Student: The target is nuclear transport factor 2 (nutf2) from Dictyostelium discoideum: MQSVDPQVVGVGKQFVEHYYGIFDSNRAGLTQIYQQQTTLTWEGKFLSGADAIVKHIVELPFQQTNRKINSIDCQQTYQPGIMITVTGTLIIDGEAKNQLKFVQVFNLASNNGSFLLINDFFRLVLD

The starting antibody Fv, numbered sequentially along each chain, is: VH: EVQLVQSGAEVKKPGESLKISCKASGYSFTSYWINWVRQMPGKGLEWMGRIYPGDRDTNYAGKFKDQVTISADKSISTAYLQWSSLKASDTAMYYCARHSYDSTGYFDYWGQGTLVTVSS VL: DIQMTQSPSSLSASVGDRVTITCRASQDIRNYLNWYQQKPGKAPKLLIYDASYLETGVPSRFSGSGSGTDFTFTISSLQPEDIATYYCQQYDNYPYTFGQGTKVEIK

A model of the two together, with the target as the first chain:
Amino acid sequence: MQSVDPQVVGVGKQFVEHYYGIFDSNRAGLTQIYQQQTTLTWEGKFLSGADAIVKHIVELPFQQTNRKINSIDCQQTYQPGIMITVTGTLIIDGEAKNQLKFVQVFNLASNNGSFLLINDFFRLVLD
Amino acid sequence: EVQLVQSGAEVKKPGESLKISCKASGYSFTSYWINWVRQMPGKGLEWMGRIYPGDRDTNYAGKFKDQVTISADKSISTAYLQWSSLKASDTAMYYCARHSYDSTGYFDYWGQGTLVTVSS
Amino acid sequence: DIQMTQSPSSLSASVGDRVTITCRASQDIRNYLNWYQQKPGKAPKLLIYDASYLETGVPSRFSGSGSGTDFTFTISSLQPEDIATYYCQQYDNYPYTFGQGTKVEIK
Repeated sequence: MQSVDPQVVGVGKQFVEHYYGIFDSNRAGLTQIYQQQTTLTWEGKFLSGADAIVKHIVELPFQQTNRKINSIDCQQTYQPGIMITVTGTLIIDGEAKNQLKFVQVFNLASNNGSFLLINDFFRLVLD
Repeated sequence: EVQLVQSGAEVKKPGESLKISCKASGYSFTSYWINWVRQMPGKGLEWMGRIYPGDRDTNYAGKFKDQVTISADKSISTAYLQWSSLKASDTAMYYCARHSYDSTGYFDYWGQGTLVTVSS
Repeated sequence: DIQMTQSPSSLSASVGDRVTITCRASQDIRNYLNWYQQKPGKAPKLLIYDASYLETGVPSRFSGSGSGTDFTFTISSLQPEDIATYYCQQYDNYPYTFGQGTKVEIK
């Protein structure tokens, strides 16, 4: 049976839980995750570097977020690293009417026994 | 360390109300579904339903819909299972369990269980 | 509701034996099946998710396989601490449903 290496899946899922744990509790804490070399495309807007990315995220017009995660798919990349695709529902300010479906893609690069976030892709999924 | 700590054993009579609790710690309570699972004496496991504390969304198994109420209080990281009128057939062990982070439907952490005995 | 039928309902085996438990679903559930261990007087513990993936910290003597309607859980070399009741559980459709359980004892 073909399957993804369980270690790759474990690392990828752990990263997603950590990332959203910070995003949903204190977005300014994402400075610990975003690097100088990281790029983010947020709803089509391209941002480069930790300072620009974190500023954008902190300035988003909502106070509190939660998310119901639907899927977390992980694959090893040739760089090497891990590509992660996340789908789910973003809940803004604890209100059921403020639910937005999203997809997010993370590309982690392997670096000296750890992983660095290199590419980040966020999209709302509209009908 | 993730922990789910349930309220103590209950001895009740038919017709009485009851609310049992499941207090969560060691993780973001509002980010995971909490499930309730029944185990009747000498029997297997039955999924009763779940709640997402972040927005209080619920799902119930059909046989338990309108028989119990599942709720949560995020200010104290606690989920509840409640009966308005207990029956003798409600005698069972009741577990709360944390759902996986994503839609994979496994339960990775379980409470210790609350024994509910309903008898005349 | 999707019915989950385990076989056997109980078994007795010696330490070191290979133990096999089967679980059959009443309809195709893909690989959306999990396995739990429940020791006497304790809450269930997740062992295997998605038919074949071991949960963190679970010994490698436990394994699972199958897809569709027929699933197998195996203990390659039974240990004394494996005395428990084992449950399969599907999550392909609501309500989530469990098998009736398989009690494993040492003879």

Tutor: Every structure and change in binding discussed here is a computed prediction rather than a measurement.

Student: What happens with heavy-chain Y101D and T104W plus light-chain Y94L?

Tutor: This variant is predicted to be very harmful. In the parent sequence, Y101 in CDR-H3 lies against target helix residues V16 and E17 and strand residues I69 and I72. Heavy-chain T104 only grazes target K13, and light-chain Y94 makes no lasting contact. The variant cannot be placed reliably on the target, so any cost of putting a charge on that largely hydrophobic patch is only an inference.

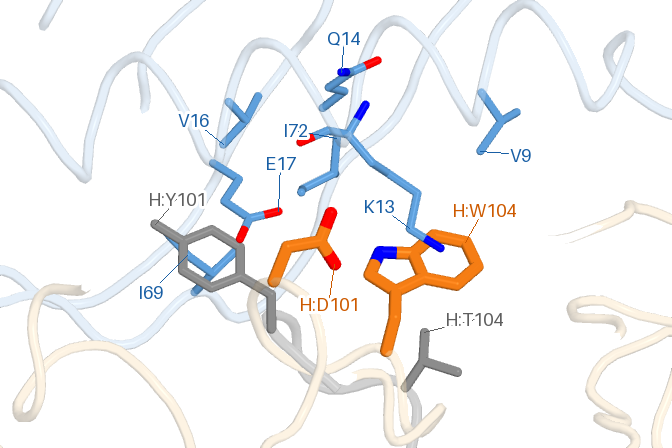
Heavy-chain Y101D and T104W are shown near target K13, V16, E17, I69 and I72, with old side chains gray, new ones orange and target residues blue. Dashes in these pictures mark polar contacts in a single prediction; the text counts only contacts that most of the models share.

Student: How about heavy-chain S28R and S31N, in CDR-H1?

Tutor: The pair is predicted to be slightly harmful. Neither serine engages the target steadily, whereas the new arginine rests against target G21 and the asparagine hydrogen-bonds to target N66. These added contacts do not explain the small decline.

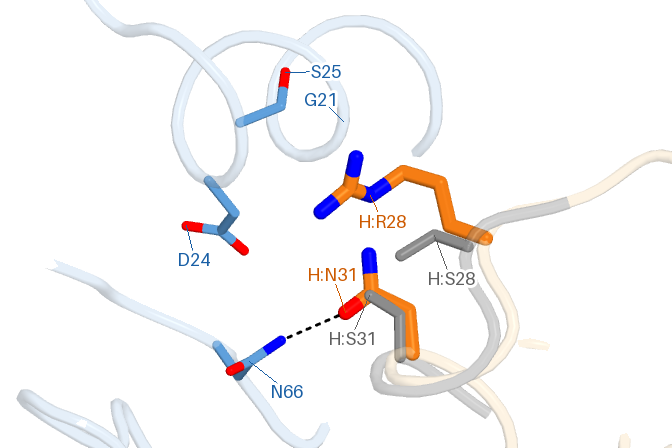
Heavy-chain S28R and S31N appear with target G21, D24, S25 and N66.

Student: And heavy-chain S100Y and Y101D with light-chain E55Q?

Tutor: That is predicted to be harmful. Heavy-chain Y100 reaches target E17 and I69, which the serine did not, but heavy-chain D101 keeps only I69 from the old tyrosine's patch. The antibody shifts, losing the salt bridge from heavy-chain D102 to target K13 and the CDR-H2 contacts with target I91. Light-chain position 55 stays out of contact. The new ring may only partly replace the old one.

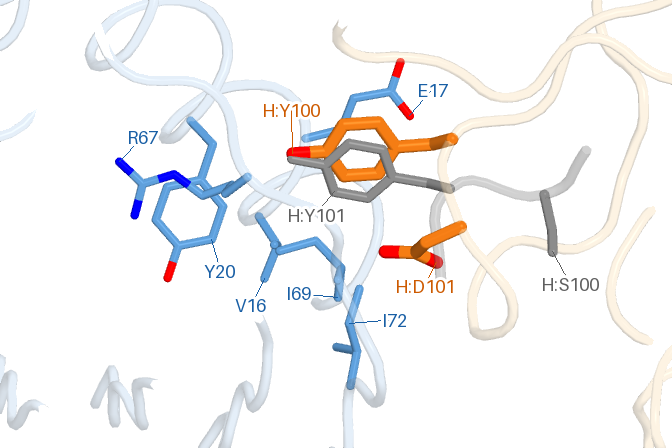
Heavy-chain Y101D and S100Y are drawn beside target V16, E17, I69 and I72.

Student: What if heavy-chain S100Y and Y101D come with heavy-chain T104W?

Tutor: Together they are predicted to be slightly helpful, and this becomes the parent sequence. In a shifted pose, heavy-chain W104 covers target K13, V16, E17, I69 and I72 and hydrogen-bonds to the K13 backbone. Heavy-chain Y100 meets target E17, while heavy-chain D101 hydrogen-bonds to the backbone of target I69.

The indole seems to take over the patch that the old tyrosine covered. Yet Y101D and T104W also appear in the very harmful first variant, so their value apparently depends on the accompanying substitutions.

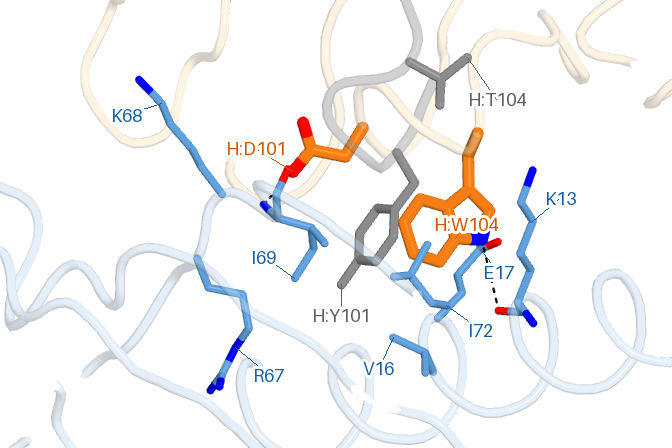
Heavy-chain Y101D and T104W are shown with target K13, V16, E17, K68, I69 and I72.

Student: From there, what do heavy-chain Y32H and Y52R and light-chain Y53S do?

Tutor: They are predicted to be very harmful. In the parent sequence, heavy-chain Y32 hydrogen-bonds to target E17, and heavy-chain Y52 lies along target N66 and K68 while bonding to the R67 backbone. Light-chain Y53 meets target P6, Q7 and G10. No dependable arrangement emerges for the variant. Tyrosine offers both a broad ring and a hydroxyl, so losing these together is plausibly costly, though no single substitution can be blamed.

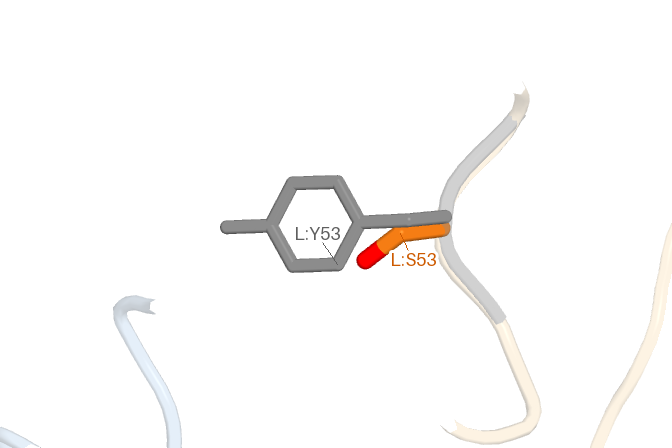
Light-chain Y53S is shown with the old binder overlaid on the new pose and no target residue near enough to draw.

Student: What about heavy-chain D102E alone?

Tutor: It is predicted to be harmless, with essentially no change, and the parent sequence stays. The aspartate has no steady partner in this pose, and the longer glutamate, with the same charge, merely brushes target I69. Heavy-chain W104 loses its contact with target E17 at no evident cost.

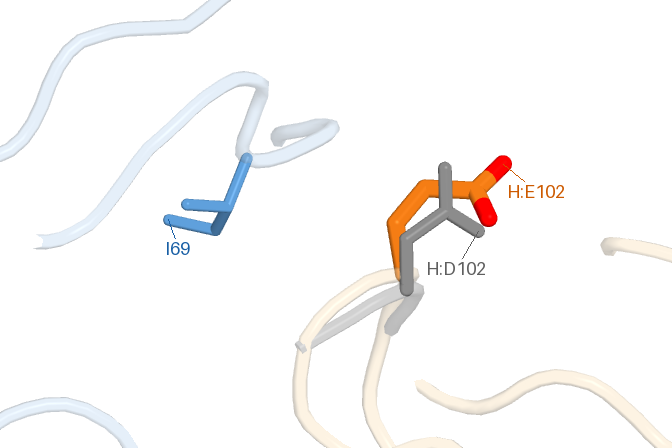
Heavy-chain D102E appears beside target I69.

Student: How does heavy-chain S28R fare with light-chain Y53N and Y94L?

Tutor: This combination is predicted to be helpful, and all three substitutions carry forward. Where serine made no lasting contact, heavy-chain R28 reaches target D24 and S25 and hydrogen-bonds to the backbones of D24 and T65. Arginine's long side chain and hydrogen-bond donors suit such carbonyls. Light-chain N53 retains only the bond to the target P6 backbone, and light-chain position 94 remains off the interface.

It is tempting to credit the arginine, but it is not isolated here, and it was part of a slightly harmful pair earlier.

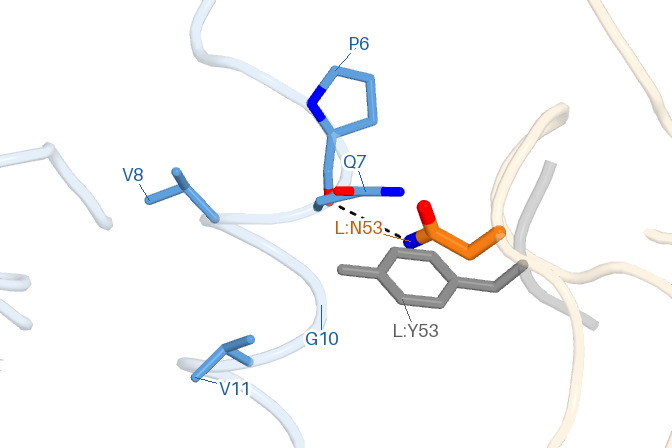
Light-chain Y53N is drawn with target P6, Q7 and G10.

Student: Suppose heavy-chain S31N joins light-chain N53Y and E55Q?

Tutor: The predicted effect is very harmful. Beforehand, heavy-chain S31 just skims target N66, light-chain N53 bonds to the target P6 backbone, and light-chain E55 has no stable partner. The variant has no trustworthy pose, and those modest contacts do not account for so large a drop.

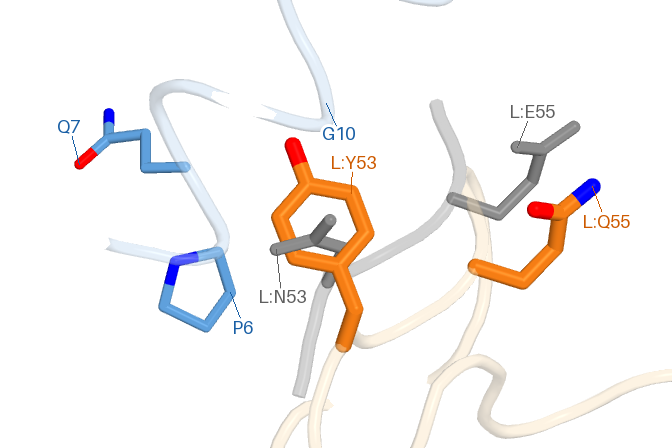
Light-chain N53Y and E55Q are shown with target P6, Q7 and G10.

Student: What comes of heavy-chain R56S with light-chain D50Y and D92K?

Tutor: That variant is predicted to be harmful. Light-chain D50, in CDR-L2, forms a salt bridge with target K13, while the tyrosine finds no steady contact. The other two positions are out of contact before and after. As the antibody shifts, heavy-chain contacts with target K68 and I91 appear and hydrogen bonds around target N66 are exchanged. Losing an acidic partner for K13 may contribute.

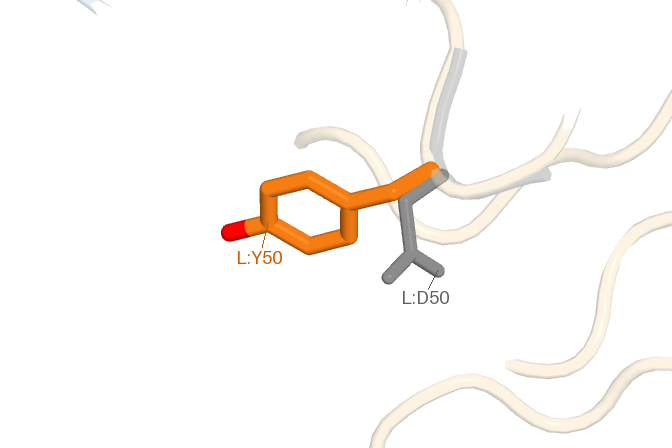
Light-chain D50Y is shown with the old binder superimposed on the new pose and no target residue within drawing range.

Student: And heavy-chain R56S with light-chain N53Y and D92K?

Tutor: This too is predicted to be harmful. Light-chain Y53 leans on target Q7 and G10 but lacks the asparagine's bond to the P6 backbone. The other sites again make no lasting contact. Both this variant and the previous one carry R56S and D92K, so an indirect effect of charge is possible, but the contacts do not settle it.

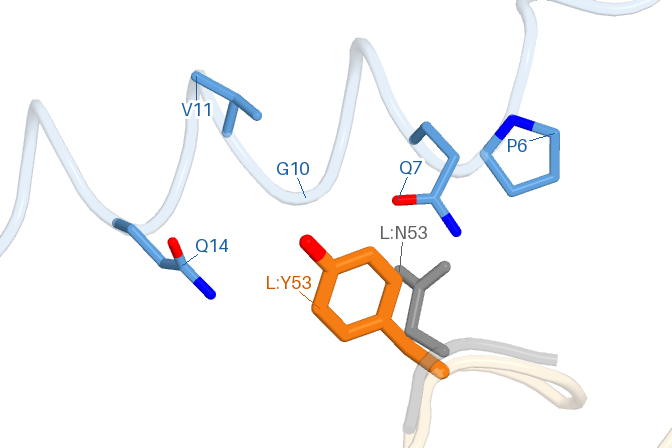
Light-chain N53Y appears alongside target P6, Q7, G10 and Q14.

Student: What about heavy-chain D102E with light-chain N53Y and E55Q?

Tutor: The set is predicted to be harmful. Light-chain Y53 trades the bond to target P6 for contact with Q7 and G10 and a hydrogen bond to Q14. Heavy-chain E102 hardly reaches target I69, and light-chain Q55 stays uninvolved. Contacts are even gained elsewhere, so the interface offers no clear explanation.

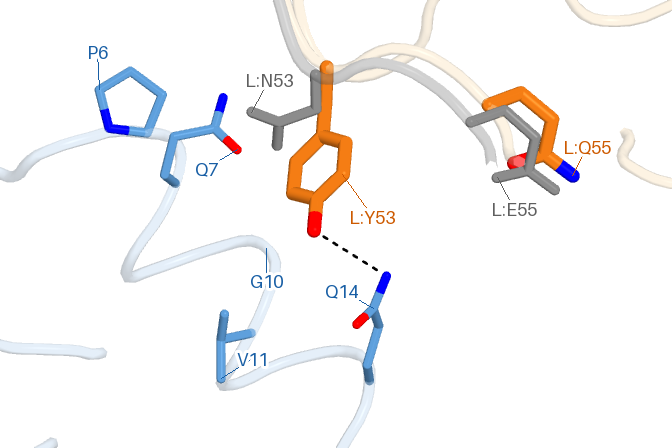
Light-chain N53Y and E55Q are drawn with target P6, Q7, G10 and Q14.

Student: What happens with heavy-chain R56S and D102E plus light-chain D50W and N53Y?

Tutor: These are predicted to be slightly helpful, and all four enter the parent sequence. The pose shifts, and heavy-chain position 102, previously unengaged, now pairs its backbone with that of target I69 and N70. Light-chain Y53 settles against target P6 and V9 and bonds to the V4 backbone. Neither heavy-chain S56 nor light-chain W50 holds a steady contact.

The salt bridge from light-chain D50 is gone, but heavy-chain D101 pairs with target K13 in this pose, which may compensate. Since D102E alone changes little and N53Y occurs in several harmful variants, the gain probably depends on the combination.

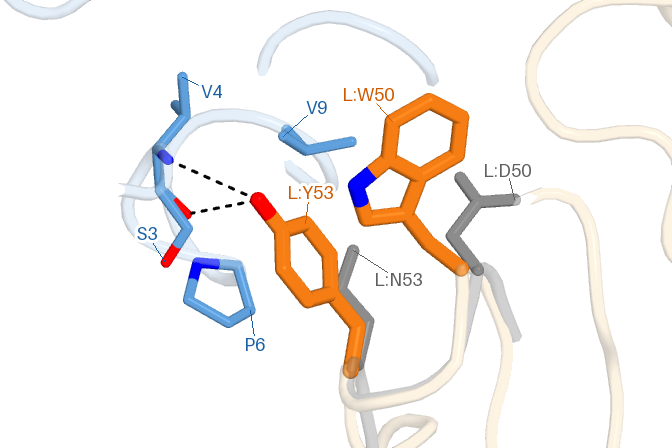
Light-chain N53Y and D50W are shown with target S3, V4, P6 and V9, with the old binder overlaid on the new pose.

Student: What does heavy-chain D101Q do by itself?

Tutor: It is predicted to be very harmful. The aspartate forms a salt bridge with target K13 while nestling against I69 and I72. Neutral glutamine instead hydrogen-bonds to the backbones of target R67 and I69 and touches K68 and I69. Elsewhere, some contacts appear, but heavy-chain W33 loses target K68 and heavy-chain Y52 loses target I91. This isolated substitution suggests that the short, charged side chain matters in this pose, and that new hydrogen bonds do not replace it.

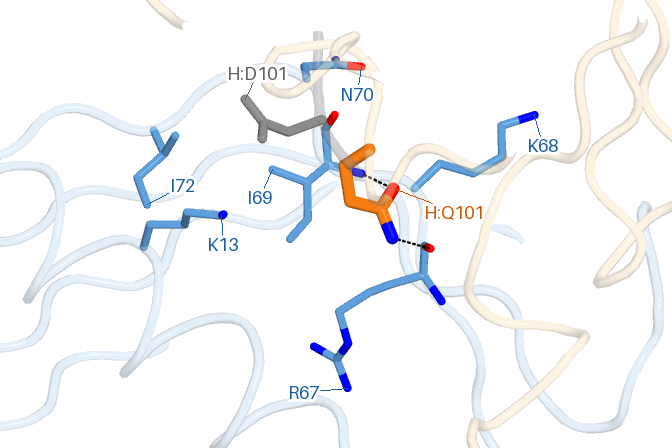
Heavy-chain D101Q appears among target K13, R67, K68, I69 and I72.

Student: And heavy-chain R28N, Y52E and D101Y?

Tutor: That combination is predicted to be very harmful. It removes the arginine's hydrogen bonds to target D24, T65 and N66, the ring lying against target K68 and I91, and the salt bridge to target K13. The variant's placement is too uncertain to describe new contacts, and any of these losses could contribute.

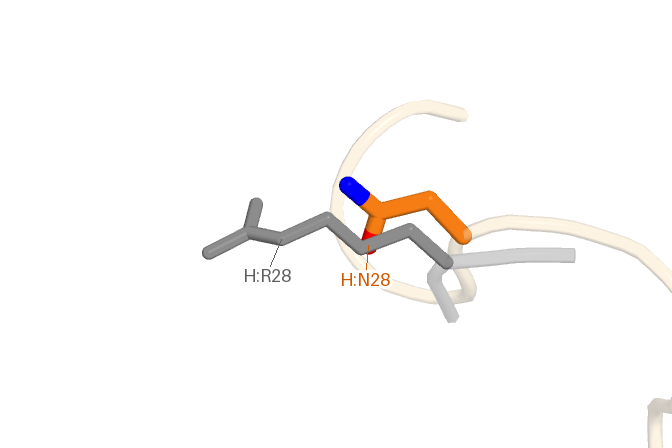
Heavy-chain R28N is shown with the old binder laid over the new pose and no target residue close enough to include.

Student: Which design comes out best overall?

Tutor: The one with heavy-chain S28R, R56S, S100Y, Y101D, D102E and T104W and light-chain D50W and Y94L, with light-chain Y53 restored. It is predicted to be far better than the start, and its interface is modelled with confidence.

Its sequence is: VH: EVQLVQSGAEVKKPGESLKISCKASGYRFTSYWINWVRQMPGKGLEWMGRIYPGDSDTNYAGKFKDQVTISADKSISTAYLQWSSLKASDTAMYYCARHYDESWGYFDYWGQGTLVTVSS VL: DIQMTQSPSSLSASVGDRVTITCRASQDIRNYLNWYQQKPGKAPKLLIYWASYLETGVPSRFSGSGSGTDFTFTISSLQPEDIATYYCQQYDNLPYTFGQGTKVEIK

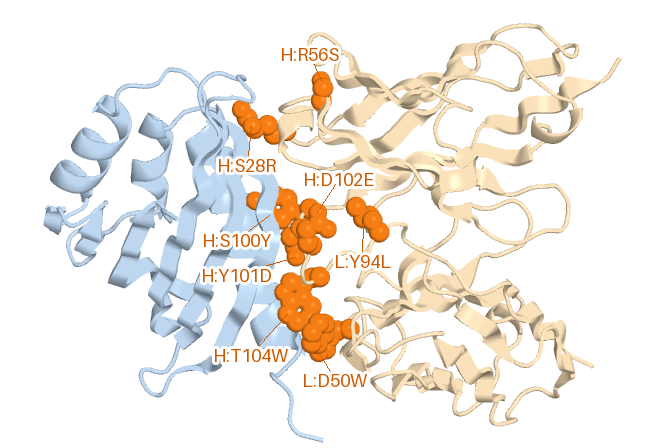
The whole final complex is shown with the target pale blue, the binder pale orange and side chains that differ from the start as orange spheres.

Student: So what does this target want from a binder?

Tutor: The predictions favor a CDR-H3 spanning the target's helix and strand. That means an aromatic at heavy-chain 100 against target K13, E17, I69 and I72, an aspartate at heavy-chain 101 paired with K13, and a large aromatic at heavy-chain 104 beside target V9 and K13. Heavy-chain Y106 also meets K13, while heavy-chain 102 and 103 supply backbone hydrogen bonds around target N70.

Around this core, the favored design has heavy-chain R28 reaching the target backbone at D24 and T65, heavy-chain Y32 bonding to target E17, and heavy-chain W33, Y52, D55 and D57 surrounding target K68 with rings and negative charge. Light-chain 53, near target P6, can be tyrosine or asparagine depending on context.

The predictions argue against neutralizing heavy-chain D101 in this pose, stripping several interface tyrosines together, or treating extra contacts as proof of improvement. The aspartate has the most direct support, since most other substitutions are seen only in combination.